# Shaping a minibinder against a bacterial amidohydrolase

The target is an amidohydrolase from Paraburkholderia atlantica, possibly a single domain of it. Its site combines a helix with a neighbouring strand, and the 77-residue binder lays a helix and a strand of its own against them.

Target sequence: MKCSRRWRPTGSKARASIWRRSVSRTSAARGVLTLLARRIGPLGWHVEIYAASQVIAALANEIGALDVPVVLDHFAMIQTSKGMAQRDLPPIVDLLRSGHAYIKLSAPYRISQGAPNYDYVRPLVRHLAEANPARIVCASDEPGENGPP

Starting binder: MSDEEAIKQFIIEFIRILQEAYGFDDDGVNLEDLSLDELKAILDSYRKRIKKGKDVDSFVLSIKAGGKEYSFEIPVD

In silico complex, binder last:
């Protein structure tokens, strides 16, 4: 929570515009992650995150600061069509390498759209496992998570 | 503190984050007096206002506690 927001002068259009720009595309998500860090660590909960890879990459520092187990769903939504040099990959690999997050290998159709060829998923899995094999997990047995057979 | 009370407090603070980020506010409603269902309805109303016919990315967060799962969709614009 941003504790200083209550004392800001209200009604200034220029100020409101600056605030939206300064708390742009990921600001609510950052606030929620900070809130989670405060509320759920003592309870023994864990967090699963399903987000576009660019969102995960932008929030990598906040995710890494959580003191609870974090699981990134569906290969962290890293799209194979963007190739292995995509800008989202290094921050996500760093989360794995440092041990801050797990990646769940589930629902490959969410990261390999338009190409029912899974050949490109295999190099991604290898790259993630090379970063930290102890943080790679298989899909759970939850019904419907990976789609019916 | 029970898991349900913790979830309620989480939702209250989530609402406050959205109010600050998107300028939703001004009803003077005491969120602490609302039921879990009423709080969820406020979140849903905010989500609809943020989308407003736009294709806005989402950050989906799932919390598993006590054998239950609570899922939240956080807009990313």
């Amino acid at each position: 929570m941003k504790c200083s927001r209550r004392w800001r002068p209200t009604g200034s259009k220029a100020r409101a515009s600056i605030w939206r720009r300064s708390v742009s595309r990921t600001s609510a998500a950052r606030g929620v992650l900070t809130l989670l860090a405060r509320r759920i660590g003592p309870l023994g909960w864990h967090v699963e995150i399903y987000a576009a890879s660019q969102v995960i990459a932008a929030l990598a520092n906040e995710i890494g600061a959580l003191d609870v187990p974090v699981v990134l769903d569906h290969f962290a939504m890293i799209q194979t069509s963007k190739g292995m040099a995509q800008r989202d990959l290094p921050p996500i690999v760093d989360l794995l390498r440092s041990g801050h997050a797990y990646i769940k290998l589930s629902a490959p159709y969410r990261i390999s759209q338009g190409a029912p060829n899974y050949d490109y998923v295999r190099p991604l899995v290898r790259h993630l496992a090379e970063a930290n094999p102890a943080r790679i997990v298989c899909a759970s047995d939850e019904p419907g998570e990976n789609g019916p057979p | 503190m029970s898991d349900e009370e913790a979830i309620k407090q989480f939702i209250i603070e989530f609402i406050r984050i959205l109010q600050e980020a998107y300028g939703f506010d001004d009803d003077g409603v005491n969120l602490e007096d609302l039921s879990l269902d009423e709080l969820k309805a406020i979140l849903d109303s905010y989500r609809k206002r943020i989308k407003k016919g736009k294709d806005v990315d989402s950050f989906v967060l799932s919390i598993k506690a006590g054998g239950k799962e609570y899922s939240f969709e956080i807009p990313v614009d």

Every structure and binding effect described here is computed, not measured. Each step makes replacements in the parent, the best design so far.

## The paired strands and the helix beside them

Is F to R at position 59 worth ordering, given that this binder phenylalanine rests against target A29, L33, I49 and A51? No, predicted binding drops. The variant has no reliable pose, possibly because a charge is costly to bury in this nonpolar pocket.

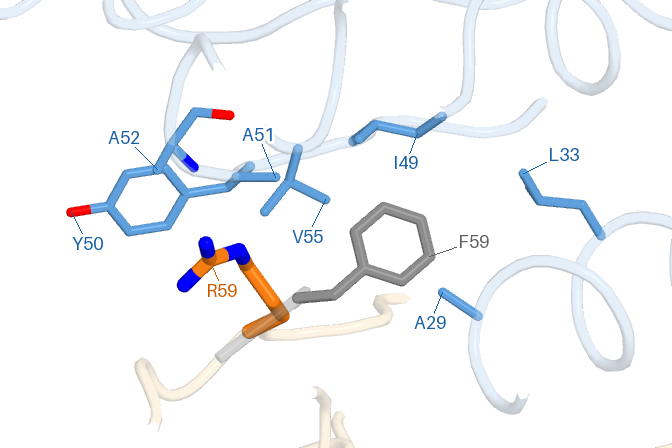
F (gray) to R (orange) at position 59, overlaid on the parent's pose, with target residues including A29, L33, I49 and A51 in blue. Only one of the repeated predictions is pictured each time, with dashes for its possible hydrogen bonds; only those that persist from model to model count as bonds in the text.

Are Q to M at position 9 and I to Y at position 17 worthwhile, where binder Q9 grazes target R39 and I17 lies against target A28, G31, V32 and L35? Not for binding; little change is expected, and the parent stays. The pose shifts, with methionine still grazing R39 and tyrosine only brushing A28. New contacts from binder F10 and E13 to target R39 may offset the lost packing.

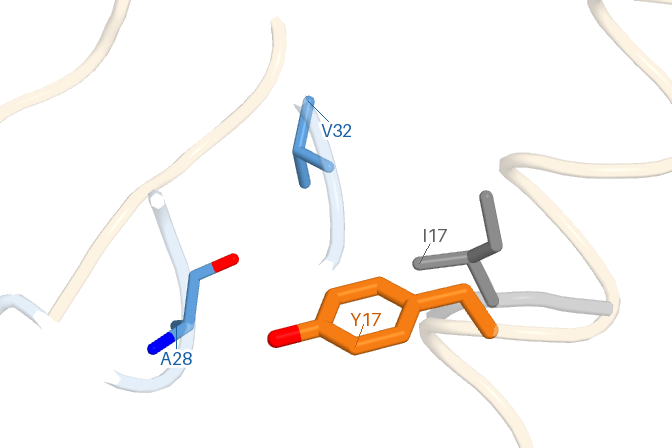
I to Y at position 17 near target A28 and V32, with the parent overlaid on the new pose.

Binder L61 touches target L36, and K64 forms salt bridges with target E48 and E142. Do L to M at position 61 and K to W at position 64 help or harm? Neither, really, in the prediction, so neither is kept. In a shifted pose, methionine touches target A16 and L36, while tryptophan meets target K13, R15, P143 and G144. This packing may balance the loss of the salt bridges and of some contacts with target W45.

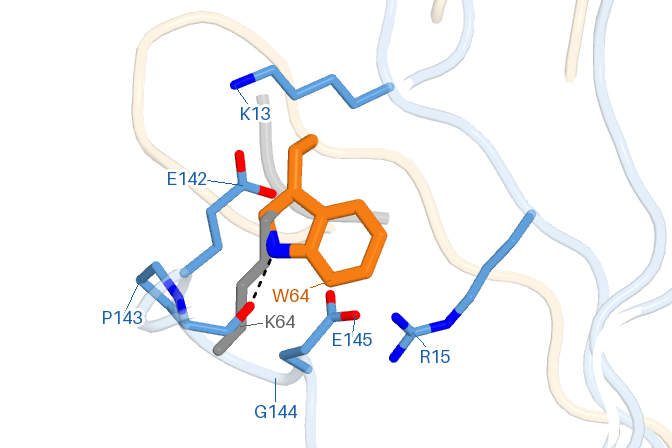
K to W at position 64 near target K13, R15, P143 and G144, with the parent overlaid on the new pose.

Binder A21 skims target S27, while F59 occupies the nonpolar pocket. Would A to N at position 21 and F to M at position 59 make the binder stickier? Yes, it is predicted to be far stickier, and this becomes the parent. Asparagine meets target A28, methionine keeps the pocket contacts and adds target L59, and binder K64 gains a backbone hydrogen bond to target H46. A flexible chain may fit the pocket better than a ring, though either replacement could be responsible.

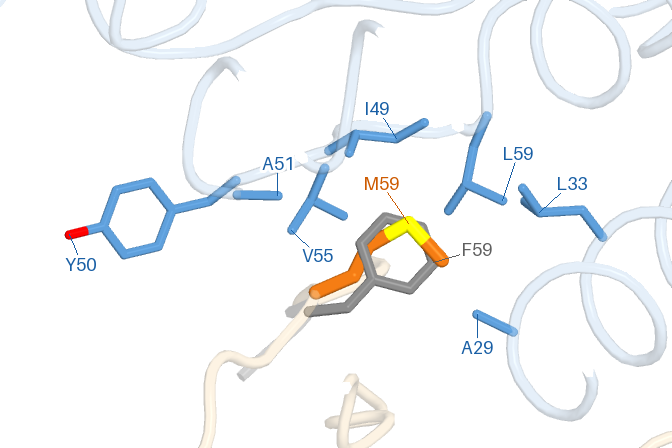
F to M at position 59 among target A29, L33, I49, A51 and L59.

Binder A6 touches target W45, and L61 now touches target L36 and I49. Is binding better or worse with A to L at position 6 and L to Y at position 61? Far worse, as modelled, and no dependable pose emerges. Either larger side chain may crowd the interface.

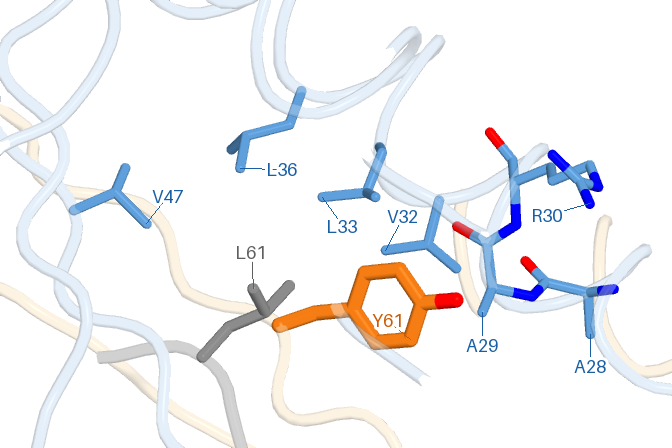
L to Y at position 61, overlaid on the parent's pose near target V32, L33 and L36.

Binder F10 sits against target V32, L35 and L36, while V60 has packing and a backbone hydrogen bond with target Y50. Are F to R at position 10 and V to F at position 60 worth making? Probably not; binding is predicted to fall sharply. The binder docks differently, with arginine at target A14 and W45 and phenylalanine at target W19 and P149. A charge facing the nonpolar helix surface could be the cause, as could the added bulk.

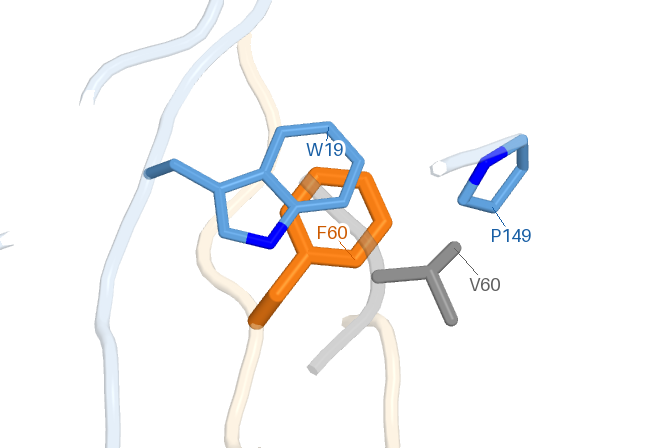
V to F at position 60 near target W19 and P149, with the parent overlaid on the new pose.

Does S to T at position 62, where the binder's backbone pairs with target E48, help or harm? It helps predicted binding and is carried forward. The pairing persists, binder I63 and K64 gain packing against target I40 and E48 respectively, and binder D77 regains a backbone bond to target R25. Threonine's branched side chain favors strands and may steady this one.

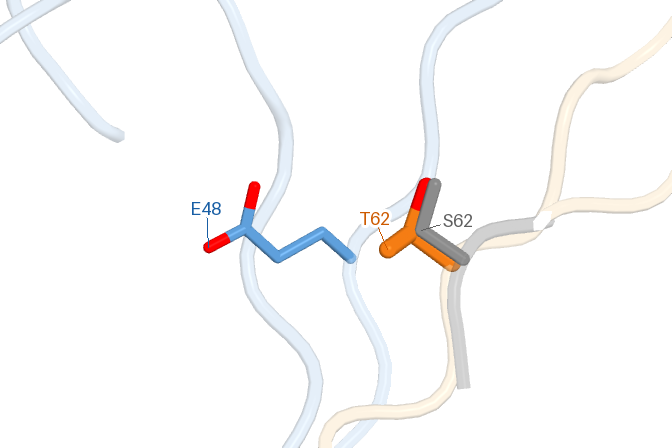
S to T at position 62 beside target E48.

With binder V60 against target Y50 and A65 against target W45, would V to T at position 60 and A to Y at position 65 make the binder stickier? No, it is expected to be less sticky. Both positions keep their partners, though binder N21 loses packing with target S27. The contacts offer little explanation.

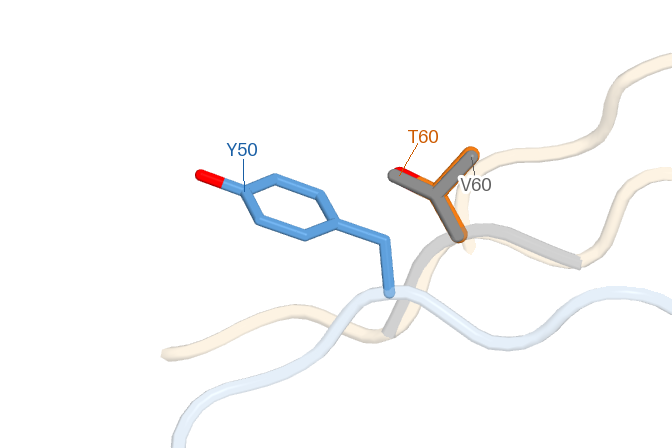
V to T at position 60 beside target Y50.

## The target helix and its arginines

Binder E13 touches target L35 and forms salt bridges with R38 and R39, while binder E69 has no lasting contact. Do E to Q at position 13 and E to G at position 69 help or hurt? They hurt predicted binding. Glutamine keeps L35 but loses both bridges. The missing charge is a likely cause, although glycine may also loosen the binder's second strand.

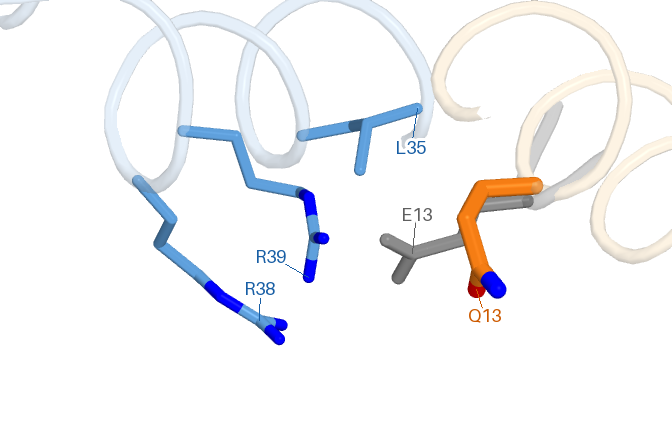
E to Q at position 13 near target L35, R38 and R39.

Does E to D at position 13, which keeps the charge facing those arginines, bind better or worse? Worse; computed binding drops. Aspartate retains target L35 and R39 but loses R38, suggesting that reach matters as well as charge.

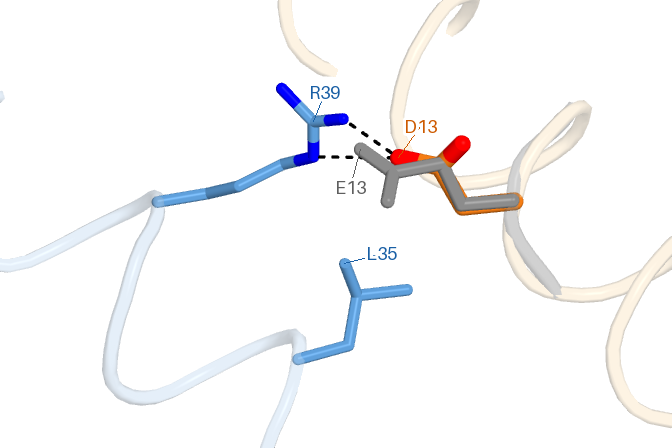
E to D at position 13 near target L35 and R39, with the parent overlaid on the new pose.

Is it worth trading the same bridging glutamate, E to Y at position 13, along with D to I at position 77, whose backbone bonds to target R25? Probably not; a large loss is predicted. The pose shifts, tyrosine lies against target V32 and L35, and isoleucine only grazes target R25 and T26. Lost salt bridges again seem a plausible contributor.

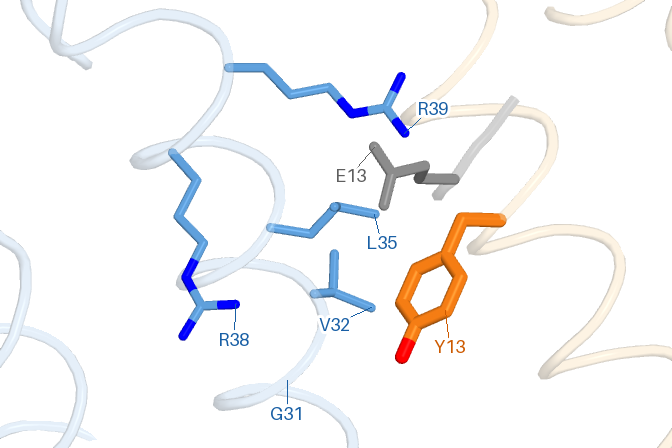
E to Y at position 13 near target V32, L35, R38 and R39.

Binder F10 nestles among target V32, L35, L36 and I40. Does F to Y at position 10 help or harm? It greatly harms predicted binding. Tyrosine hydrogen bonds to the V32 backbone and keeps L35 and L36, but loses packing with V32 and I40. The bond probably cannot repay burying a hydroxyl and disturbing the fit.

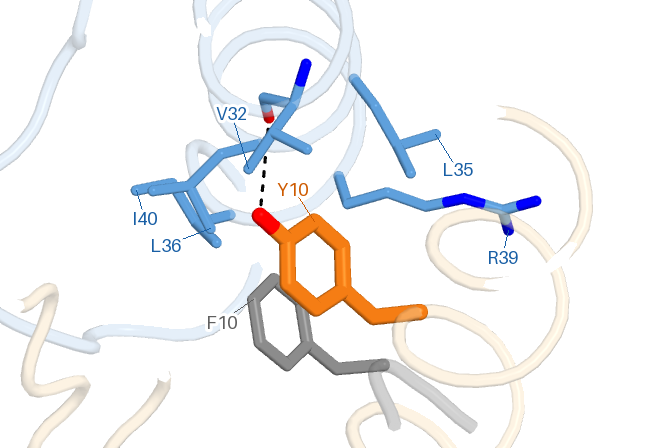
F to Y at position 10 among target V32, L35, L36 and I40.

## The sheet, the tail and the helix contacts

Would V to A at position 60, trimming the side chain that rests on target Y50, make the binder stickier? No, the prediction is less sticky. Packing and backbone pairing with Y50 remain, but the pose shifts and binder N21 loses packing with target S27. Alanine may support the strand less well than valine.

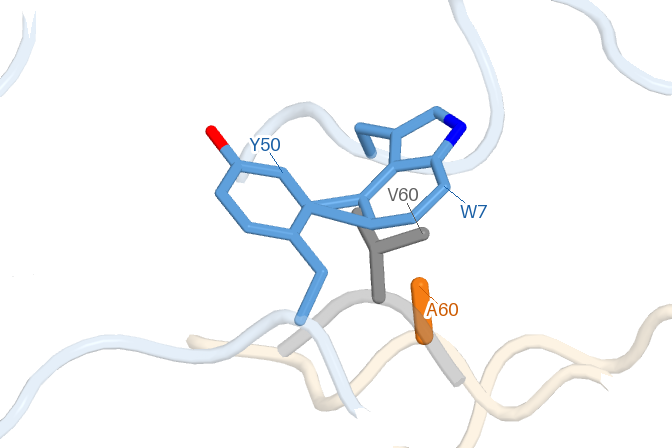
V to A at position 60 near target W7 and Y50.

Binder L61 touches target L36 and I49, I74 touches target A29 and V32, and D77 bonds to target R25. Do L to I at position 61, I to Q at position 74 and D to I at position 77 help or hurt? They help, as modelled, and all enter the parent. The new residues keep L36, A29 and the R25 backbone bond respectively. Some packing is lost, but binder Y22 gains target A28 and binder D57 forms a salt bridge with R25. Removing the tail's acidic side chain may free R25 for D57, though no replacement is tested alone.

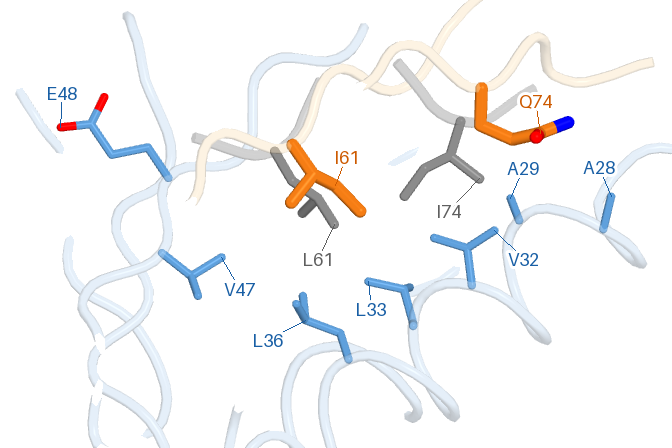
L to I at position 61 and I to Q at position 74 near target A29, V32 and L36.

Binder Y22 meets target A28, M59 meets target A29, L33 and A51, and A65 meets target W45. Should one order Y to E at position 22, M to E at position 59 and A to Y at position 65? No, predicted binding is far worse, with no trustworthy pose. As in the arginine step, charge in the pocket is a suspect, but the other replacements may contribute.

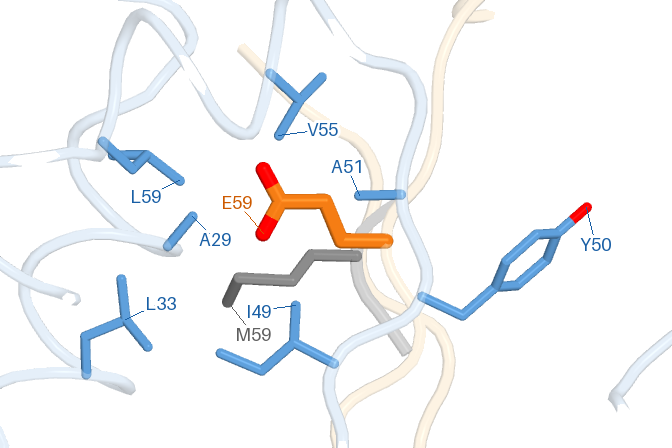
M to E at position 59, overlaid on the parent's pose near target A29, L33 and A51.

Binder I7 touches target W45, F10 touches target L35, L36 and I40, and V76 touches target R25, T26 and V55. Are I to R at position 7, F to I at position 10 and V to L at position 76 worthwhile? Probably not; a steep fall in binding is predicted. In a shifted pose, arginine has no stable partner, isoleucine moves to W45 and leucine keeps only V55. The binder's helix may have lost its nonpolar anchoring.

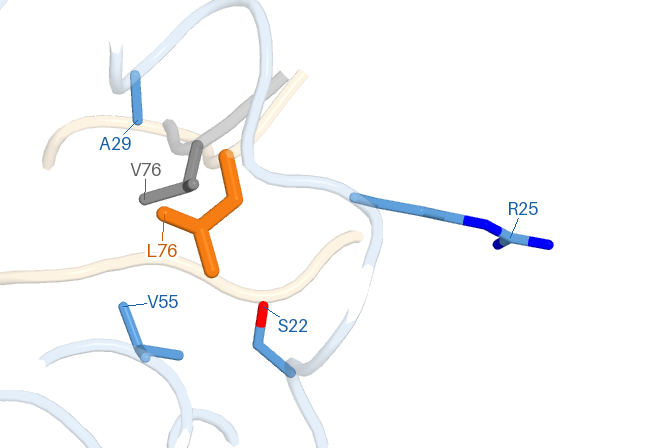
V to L at position 76 near target R25 and V55, with the parent overlaid on the new pose.

## The whole interface

The best design carries A to N at position 21, F to M at 59, L to I at 61, S to T at 62, I to Q at 74 and D to I at 77. It is predicted to bind far better than the start, with a confidently modelled interface.

Final binder: MSDEEAIKQFIIEFIRILQENYGFDDDGVNLEDLSLDELKAILDSYRKRIKKGKDVDSMVITIKAGGKEYSFEQPVI

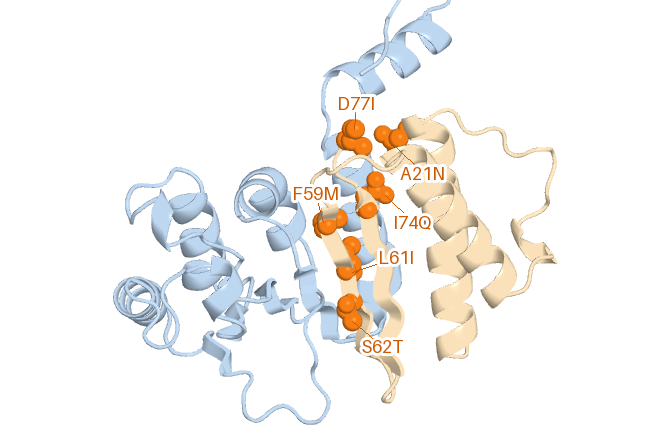
The final complex, with the target pale blue, the binder pale orange and the changed side chains as orange spheres.

On the binder's helix, the predictions favor phenylalanine at 10 against target L35, L36 and I40, and glutamate at 13, long enough to reach both target R38 and R39. Along the binder's strand, they favor backbone pairing with target H46, E48 and Y50, supported by valine at 60 and threonine at 62. Steps with combined replacements also point to methionine at 59 and a nonpolar, nonaromatic side chain at 61.

The predictions disfavor a hydroxyl at binder position 10, a shorter side chain at 13 and alanine at 60. They also argue against charge at 59 and, less directly, against charge at 10, a neutral residue at 13, and enlarging 6 and 61 together.